A phenylalanine set in a loop, just ahead of a proline and a run of aliphatic residues, is the most distinctive feature of this site on a Trm112 family protein from a Planctomycetaceae bacterium. The binder is a nanobody, numbered sequentially along its chain. All structures and changes in binding described here come from computation, not experiment.

Target sequence: MQTFNYDAVKDLIRCPKTRAPLVYTGNALVCCDPEARLRYPIVDGFPILLVDEATALSREEWATIMSEGGHDPVTGEKSETPASKA

Starting nanobody: QVQLVESGGGLVQAGGSLRLSCAASESISSINLMGWFRQAPGPEREFVATIIWSSGRTYYRNSVKGRFTISRDNAKNTVYLQMNNMKPEDTAVYYCAAAVGFVTAEEEMYDYWGQGTQVTVSS

The two are predicted to dock like this:
Amino acid sequence: MQTFNYDAVKDLIRCPKTRAPLVYTGNALVCCDPEARLRYPIVDGFPILLVDEATALSREEWATIMSEGGHDPVTGEKSETPASKA
Amino acid sequence: QVQLVESGGGLVQAGGSLRLSCAASESISSINLMGWFRQAPGPEREFVATIIWSSGRTYYRNSVKGRFTISRDNAKNTVYLQMNNMKPEDTAVYYCAAAVGFVTAEEEMYDYWGQGTQVTVSS
């Protein structure tokens, strides 16, 4: 069984529906678009980046995944350092 | 370097069947999946089906599910596309493609392509 190497492809892959970045959860890739909130499965070490194979997450599930992946749980944007200023 | 050679295209009447083959020039160990795209006049190539070489898992464009079957023969480094209950909208040039790492419908993510084989479905 092939193990997925996220670091090898992270700069190449994007959500096929929204083009937003994807967060790796260990068993899926989750779109950072807060309106789409699509989850793409990883099967036998292969991400399945097909819109028809994706599932939509609730905002709560999505926000948890964003936060754990270092992304803003409202916007999906990569979290800024604590020193950042509005 | 991997070379892909398609065969099996031709003319078929609506409702008929056709089987395409794609032979890879070398072992698939450096390529993790192979698949088929098609191009009708005008539009860009569209995804048809793919198979993950190591597991044999398959994925299909929705419009062909239940009618088309992708399969592999590891000993021959070959994938097949069995097309049943064919319709005029299946008319296209069919291209074999290969990629590393993930299943996608985006043609620009496939590194290796065959020459294409014409499939024509008459009504």

At the start, the binder's CDR1 and CDR2 meet that phenylalanine, Phe46, while CDR3 lies along the target's Pro47 to Leu50. Each round makes a swap in the best design so far, called the reference.

## Round 1: Ser54Glu

The binder's Ser54, in CDR2, only grazes the target's Phe46. Next to the reference, the Ser54Glu variant is predicted to bind about equally well, and the swap is not kept. The glutamate finds no lasting partner, which suggests a peripheral position.

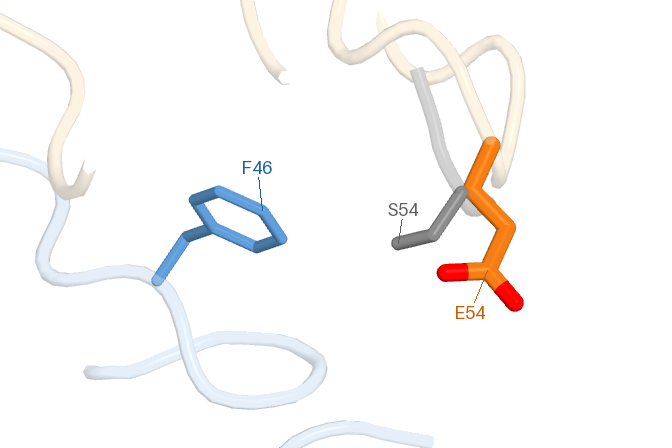
Ser54Glu beside Phe46, with the old side chain gray, the new one orange and target residues blue. Dashes in these pictures mark polar contacts in a single prediction; a bond that most other predictions lack is treated as absent in the text.

## Round 2: Val103Trp

Val103, in CDR3, forms backbone hydrogen bonds with the target's Pro47 and Leu49 and rests against Ile48 and Leu50. For Val103Trp, the computed verdict is strongly unfavorable. No reliable pose emerges, perhaps because an indole is too bulky where the backbones approach so closely.

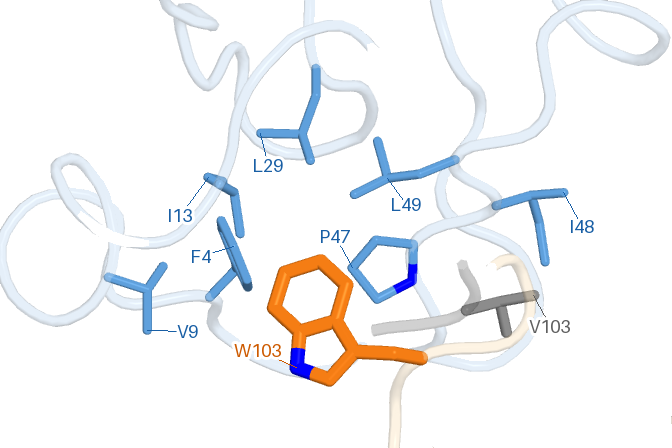
Val103Trp with the target's Phe4, Ile13 and Pro47 to Leu49.

## Round 3: Phe102Val

The neighboring Phe102 lies against the target's Ile13, Pro47 and Leu49. With Phe102Val, the modelled binder appears to bind more tightly, and it becomes the reference. Valine retains Pro47 and Leu49 and exchanges Ile13 for Val9, while the binder's Asn32 gains a hydrogen bond to the target's Gln2. A smaller hydrophobic group may let CDR3 settle more comfortably.

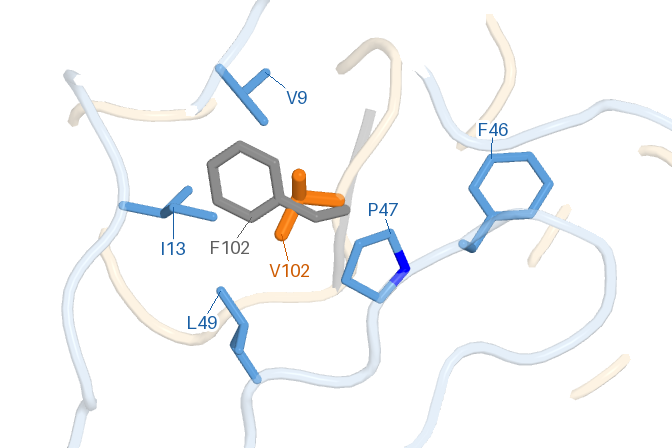
Phe102Val with the target's Val9, Ile13, Pro47 and Leu49.

## Round 4: Thr104Val

Thr104, also in CDR3, makes only glancing contact with the target's Leu49 and Leu50. The Thr104Val variant is expected to show stronger binding than the reference, and replaces it.

The pose shifts: Val104 nestles against Phe46 and Ile48 and forms backbone hydrogen bonds with Pro47 and Leu49, as Val103 gives up its bond to Pro47. Val102 moves from Leu49 to Phe4 and Phe46, the binder's Lys65 gains a salt bridge to Asp52, and the Asn32 hydrogen bond lapses. Replacing a hydroxyl with a methyl preserves the shape and probably makes the side chain easier to bury.

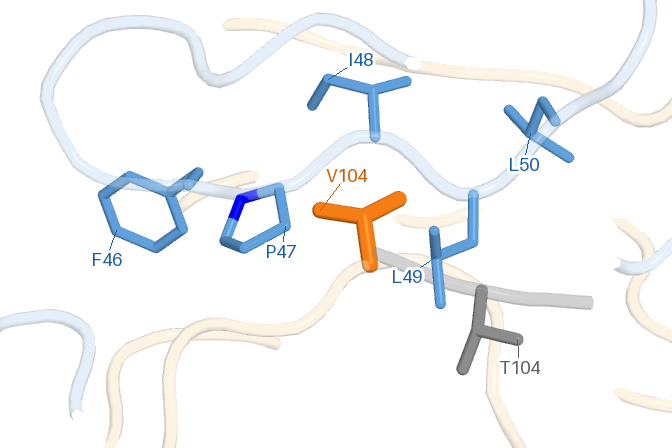
Thr104Val along the target's Phe46 to Leu50.

## Round 5: Tyr59Phe

Tyr59, in CDR2, spans the target's Ile48, Leu50 and Glu53. After Tyr59Phe, the binder likely binds more loosely in the model, so tyrosine stays. Phenylalanine retains only Ile48, and the binder's Arg57 loses its salt bridge to Asp44, although Asn32 regains its bond to Gln2. The hydroxyl may help seat the ring at the patch's polar edge.

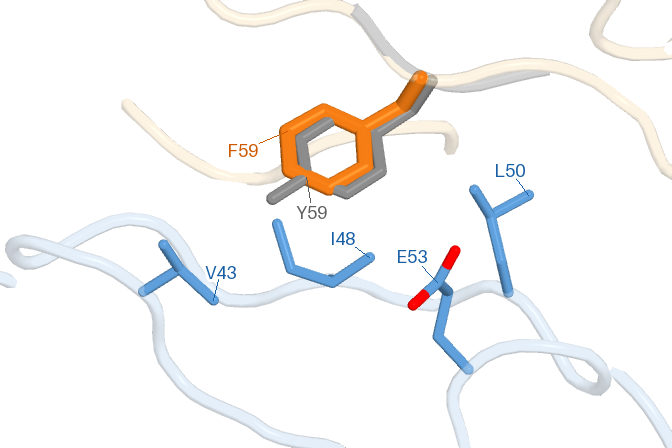
Tyr59Phe with the target's Val43, Ile48, Leu50 and Glu53.

## Round 6: Val104Ile

Val104 touches the target's Phe46 and Ile48 and pairs with the backbone of Pro47 and Leu49. There is reason to expect that Val104Ile makes binding weaker, and it is set aside. Isoleucine contacts Ile48 and Leu50 but loses Phe46 and the backbone bonds. An extra carbon seems enough to hold the chains apart.

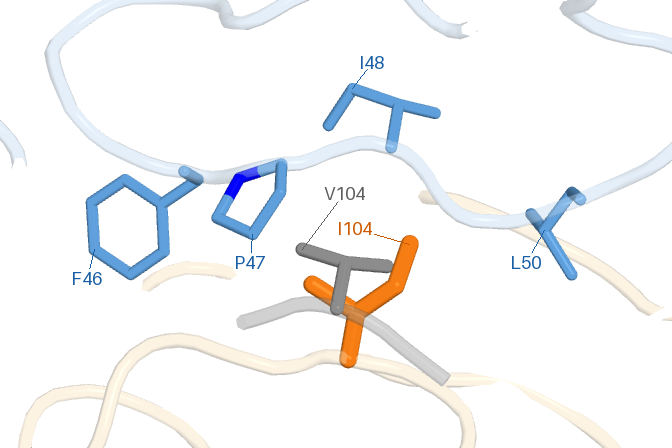
Val104Ile with the target's Phe46, Pro47, Ile48 and Leu50.

## Round 7: Ile52Phe

Ile52, in CDR2, leans on the target's Phe46. Next to the reference, the Ile52Phe variant is predicted to bind far worse. The complex has no trustworthy pose, plausibly because another ring cannot fit beside Phe46.

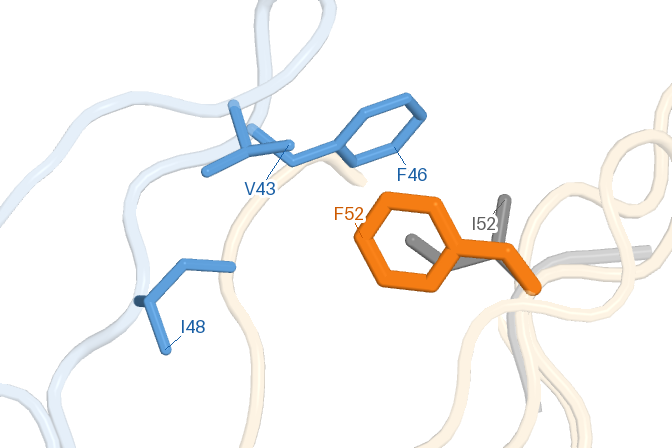
Ile52Phe with the target's Val43, Phe46 and Ile48.

## Round 8: Leu33Ala

Leu33 meets the target's Phe46 from CDR1. The computed verdict on Leu33Ala is very unfavorable. Again no dependable pose is found; a methyl group presumably cannot supply the surface that leucine presents to the ring.

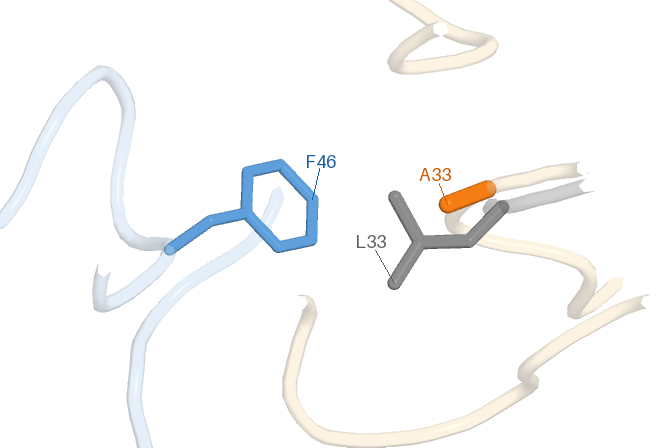
Leu33Ala beside the target's Phe46.

## Round 9: Leu33Ile

Leu33Ile replaces the same leucine, still against Phe46, with its isomer. The modelled binder appears to bind much less tightly, so leucine remains.

Isoleucine reaches Phe46, but the pose moves and the binder's Lys65 loses its salt bridges to Asp52 and Glu53. Asn62 trades packing on Asp52 for a hydrogen bond, and Val102 and Val103 recover their earlier links to Leu49 and Pro47, respectively. Together with alanine, this suggests that leucine's shape matters as well as its size.

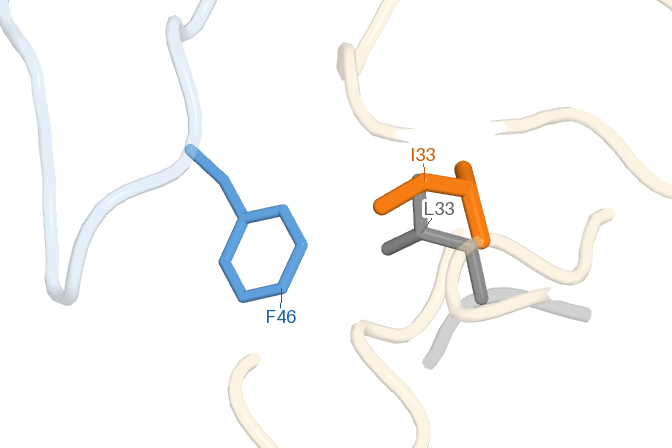
Leu33Ile beside the target's Phe46.

## Round 10: Val103Pro

In the current reference, Val103 sits against the target's Phe4, Pro47 and Leu49. The Val103Pro variant is expected to show much weaker binding and is dropped.

Proline touches only Phe46 in a shifted pose. Val102 leaves Phe4 and Phe46 for Val9, the binder's Ala105 bonds to the Pro47 backbone, and Lys65 loses Asp52. Proline's rigid ring probably forces CDR3 out of register; like tryptophan, it seems to distort a closely fitted segment.

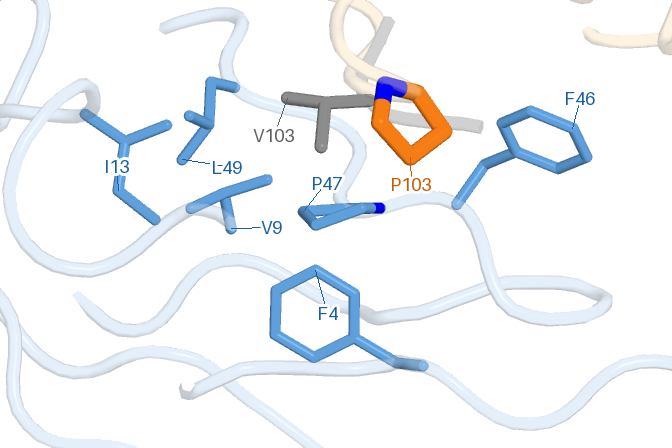
Val103Pro with the target's Phe4, Phe46, Pro47 and Leu49.

## Round 11: Ile52Val

Ile52Val shortens the CDR2 isoleucine that contacts the target's Phe46. After this swap, binding is predicted to be looser, and isoleucine stays. Valine still touches Phe46, but the binder's Tyr59 loses Glu53. With both a larger and a smaller residue faring worse, the space seems matched to isoleucine.

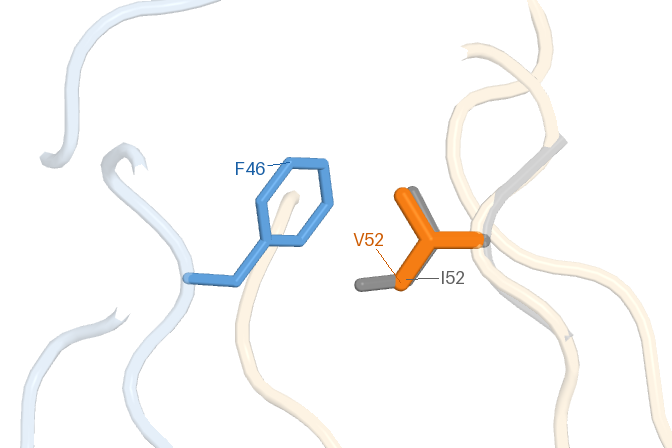
Ile52Val beside the target's Phe46.

## Round 12: Ala105Glu

Ala105, in CDR3, rests on the target's Leu50. There is reason to expect that Ala105Glu makes binding far weaker, and the reference stands. Glutamate reaches both Leu49 and Leu50, with new contacts elsewhere to Gly45 and Asp52, yet Val104 loses its backbone bonds and Val103 loses Leu49. A long, charged side chain among leucines probably pries the loop away.

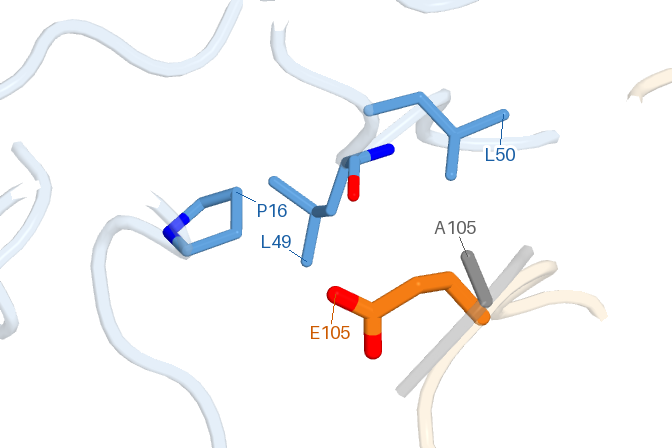
Ala105Glu with the target's Pro16, Leu49 and Leu50.

## Round 13: Val104Phe

Val104Phe puts a ring in place of the valine that contacts the target's Phe46 and Ile48 and bonds to its backbone. Next to the reference, the variant is predicted to bind much worse. Phenylalanine touches only Leu49, without the backbone bonds, and the binder's Met109 loses Ile13. This position apparently needs something both nonpolar and compact.

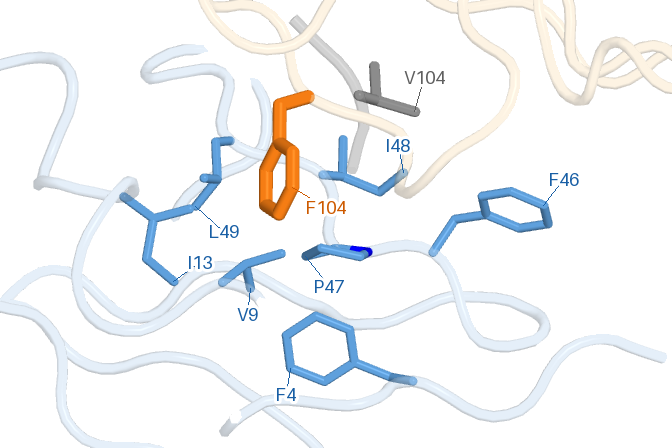
Val104Phe with the target's Ile13 and Phe46 to Leu49.

## Round 14: Asn32Leu

Asn32, in CDR1, borders the target's Phe46. For Asn32Leu, the computed verdict is unfavorable, so asparagine is retained. Leucine touches both Phe46 and Gln2, and these contacts do not explain the decline. It does lack the amide that hydrogen-bonds to Gln2 in some models.

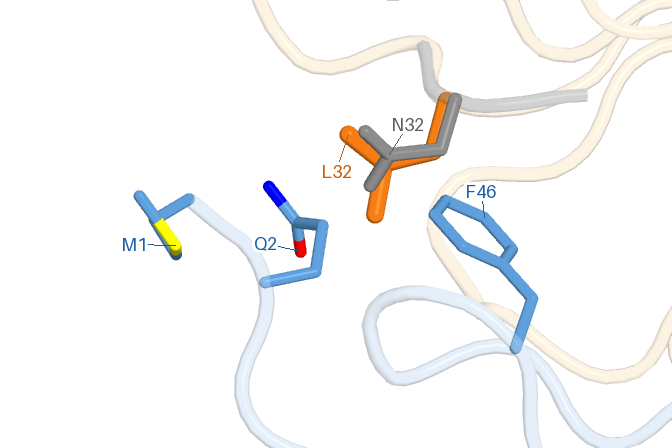
Asn32Leu with the target's Met1, Gln2 and Phe46.

## Round 15: Tyr59Lys

Tyr59Lys replaces the ring covering the target's Ile48, Leu50 and Glu53 with a flexible, positively charged chain. The modelled binder appears to bind far less tightly, and the swap is discarded. No convincing pose results, despite the nearby glutamate. Since phenylalanine costs less, both ring and hydroxyl seem to contribute.

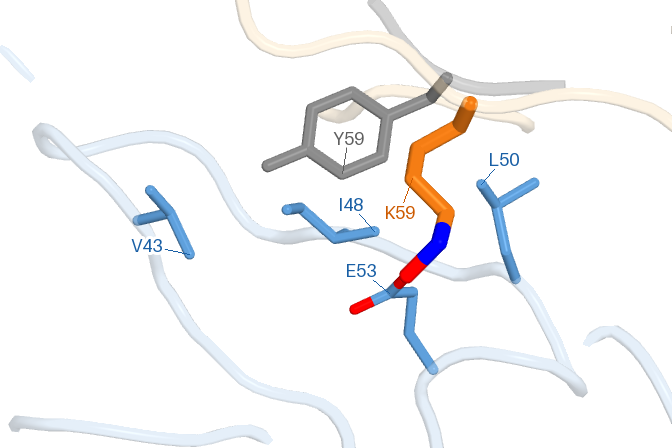
Tyr59Lys with the target's Val43, Ile48, Leu50 and Glu53.

## Round 16: Glu106Tyr

Glu106, in CDR3, initially formed a salt bridge with the target's Arg19, but now merely brushes it, along with Leu12, Ile13, Arg14 and Leu49. The Glu106Tyr variant is expected to show stronger binding and becomes the reference.

Tyrosine lies against Ile13, Arg14 and Leu49 and hydrogen-bonds to the Arg14 backbone. A ring with a polar tip plausibly suits this mixed surface, outweighing the loss of the Lys65 bridge to Asp52 and of Val103's contact with Pro47.

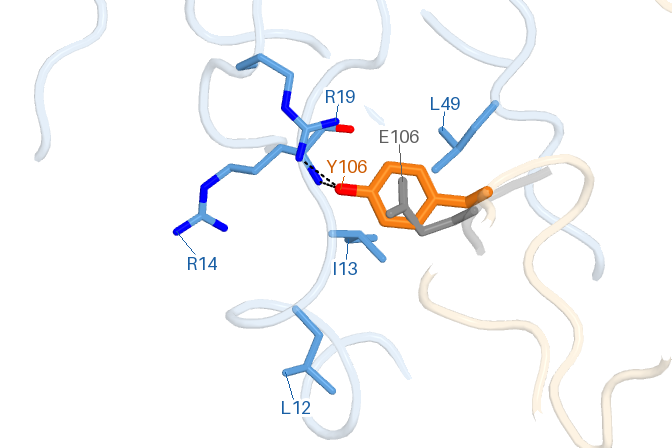
Glu106Tyr with the target's Leu12, Ile13, Arg14, Arg19 and Leu49.

## What the target asks of a binder

The best design carries Phe102Val + Thr104Val + Glu106Tyr. Its interface is modelled with confidence, and its predicted binding is far better than that of the start.

Final nanobody: QVQLVESGGGLVQAGGSLRLSCAASESISSINLMGWFRQAPGPEREFVATIIWSSGRTYYRNSVKGRFTISRDNAKNTVYLQMNNMKPEDTAVYYCAAAVGVVVAYEEMYDYWGQGTQVTVSS

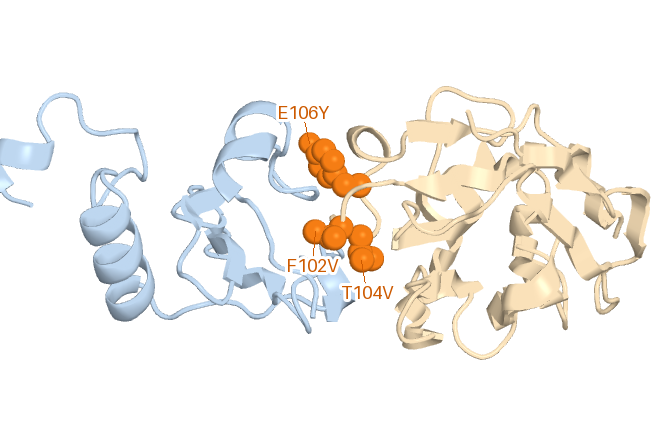
The final complex, with the target pale blue, the binder pale orange and the changed side chains as orange spheres.

The predictions favor a closely fitted cradle for the target's Phe46, built from the binder's Asn32, Leu33, Ile52, Val102 and Val104. They favor small nonpolar residues from 102 to 105, with Val104 pairing with the backbone of Pro47 and Leu49. Tyrosines at binder positions 59 and 106 suit the edges, where hydrophobic surface meets polar groups. The binder's Arg57 and Lys65 retain salt bridges to Asp44 and Glu53, though neither was varied.

The predictions disfavor large rings at binder positions 52, 103 and 104, proline at 103, and the charged swaps tried at 59 and 105. Even conservative changes at 33, 52 and 104 can be costly, so near Phe46 the models favor exact fit over added hydrophobic bulk.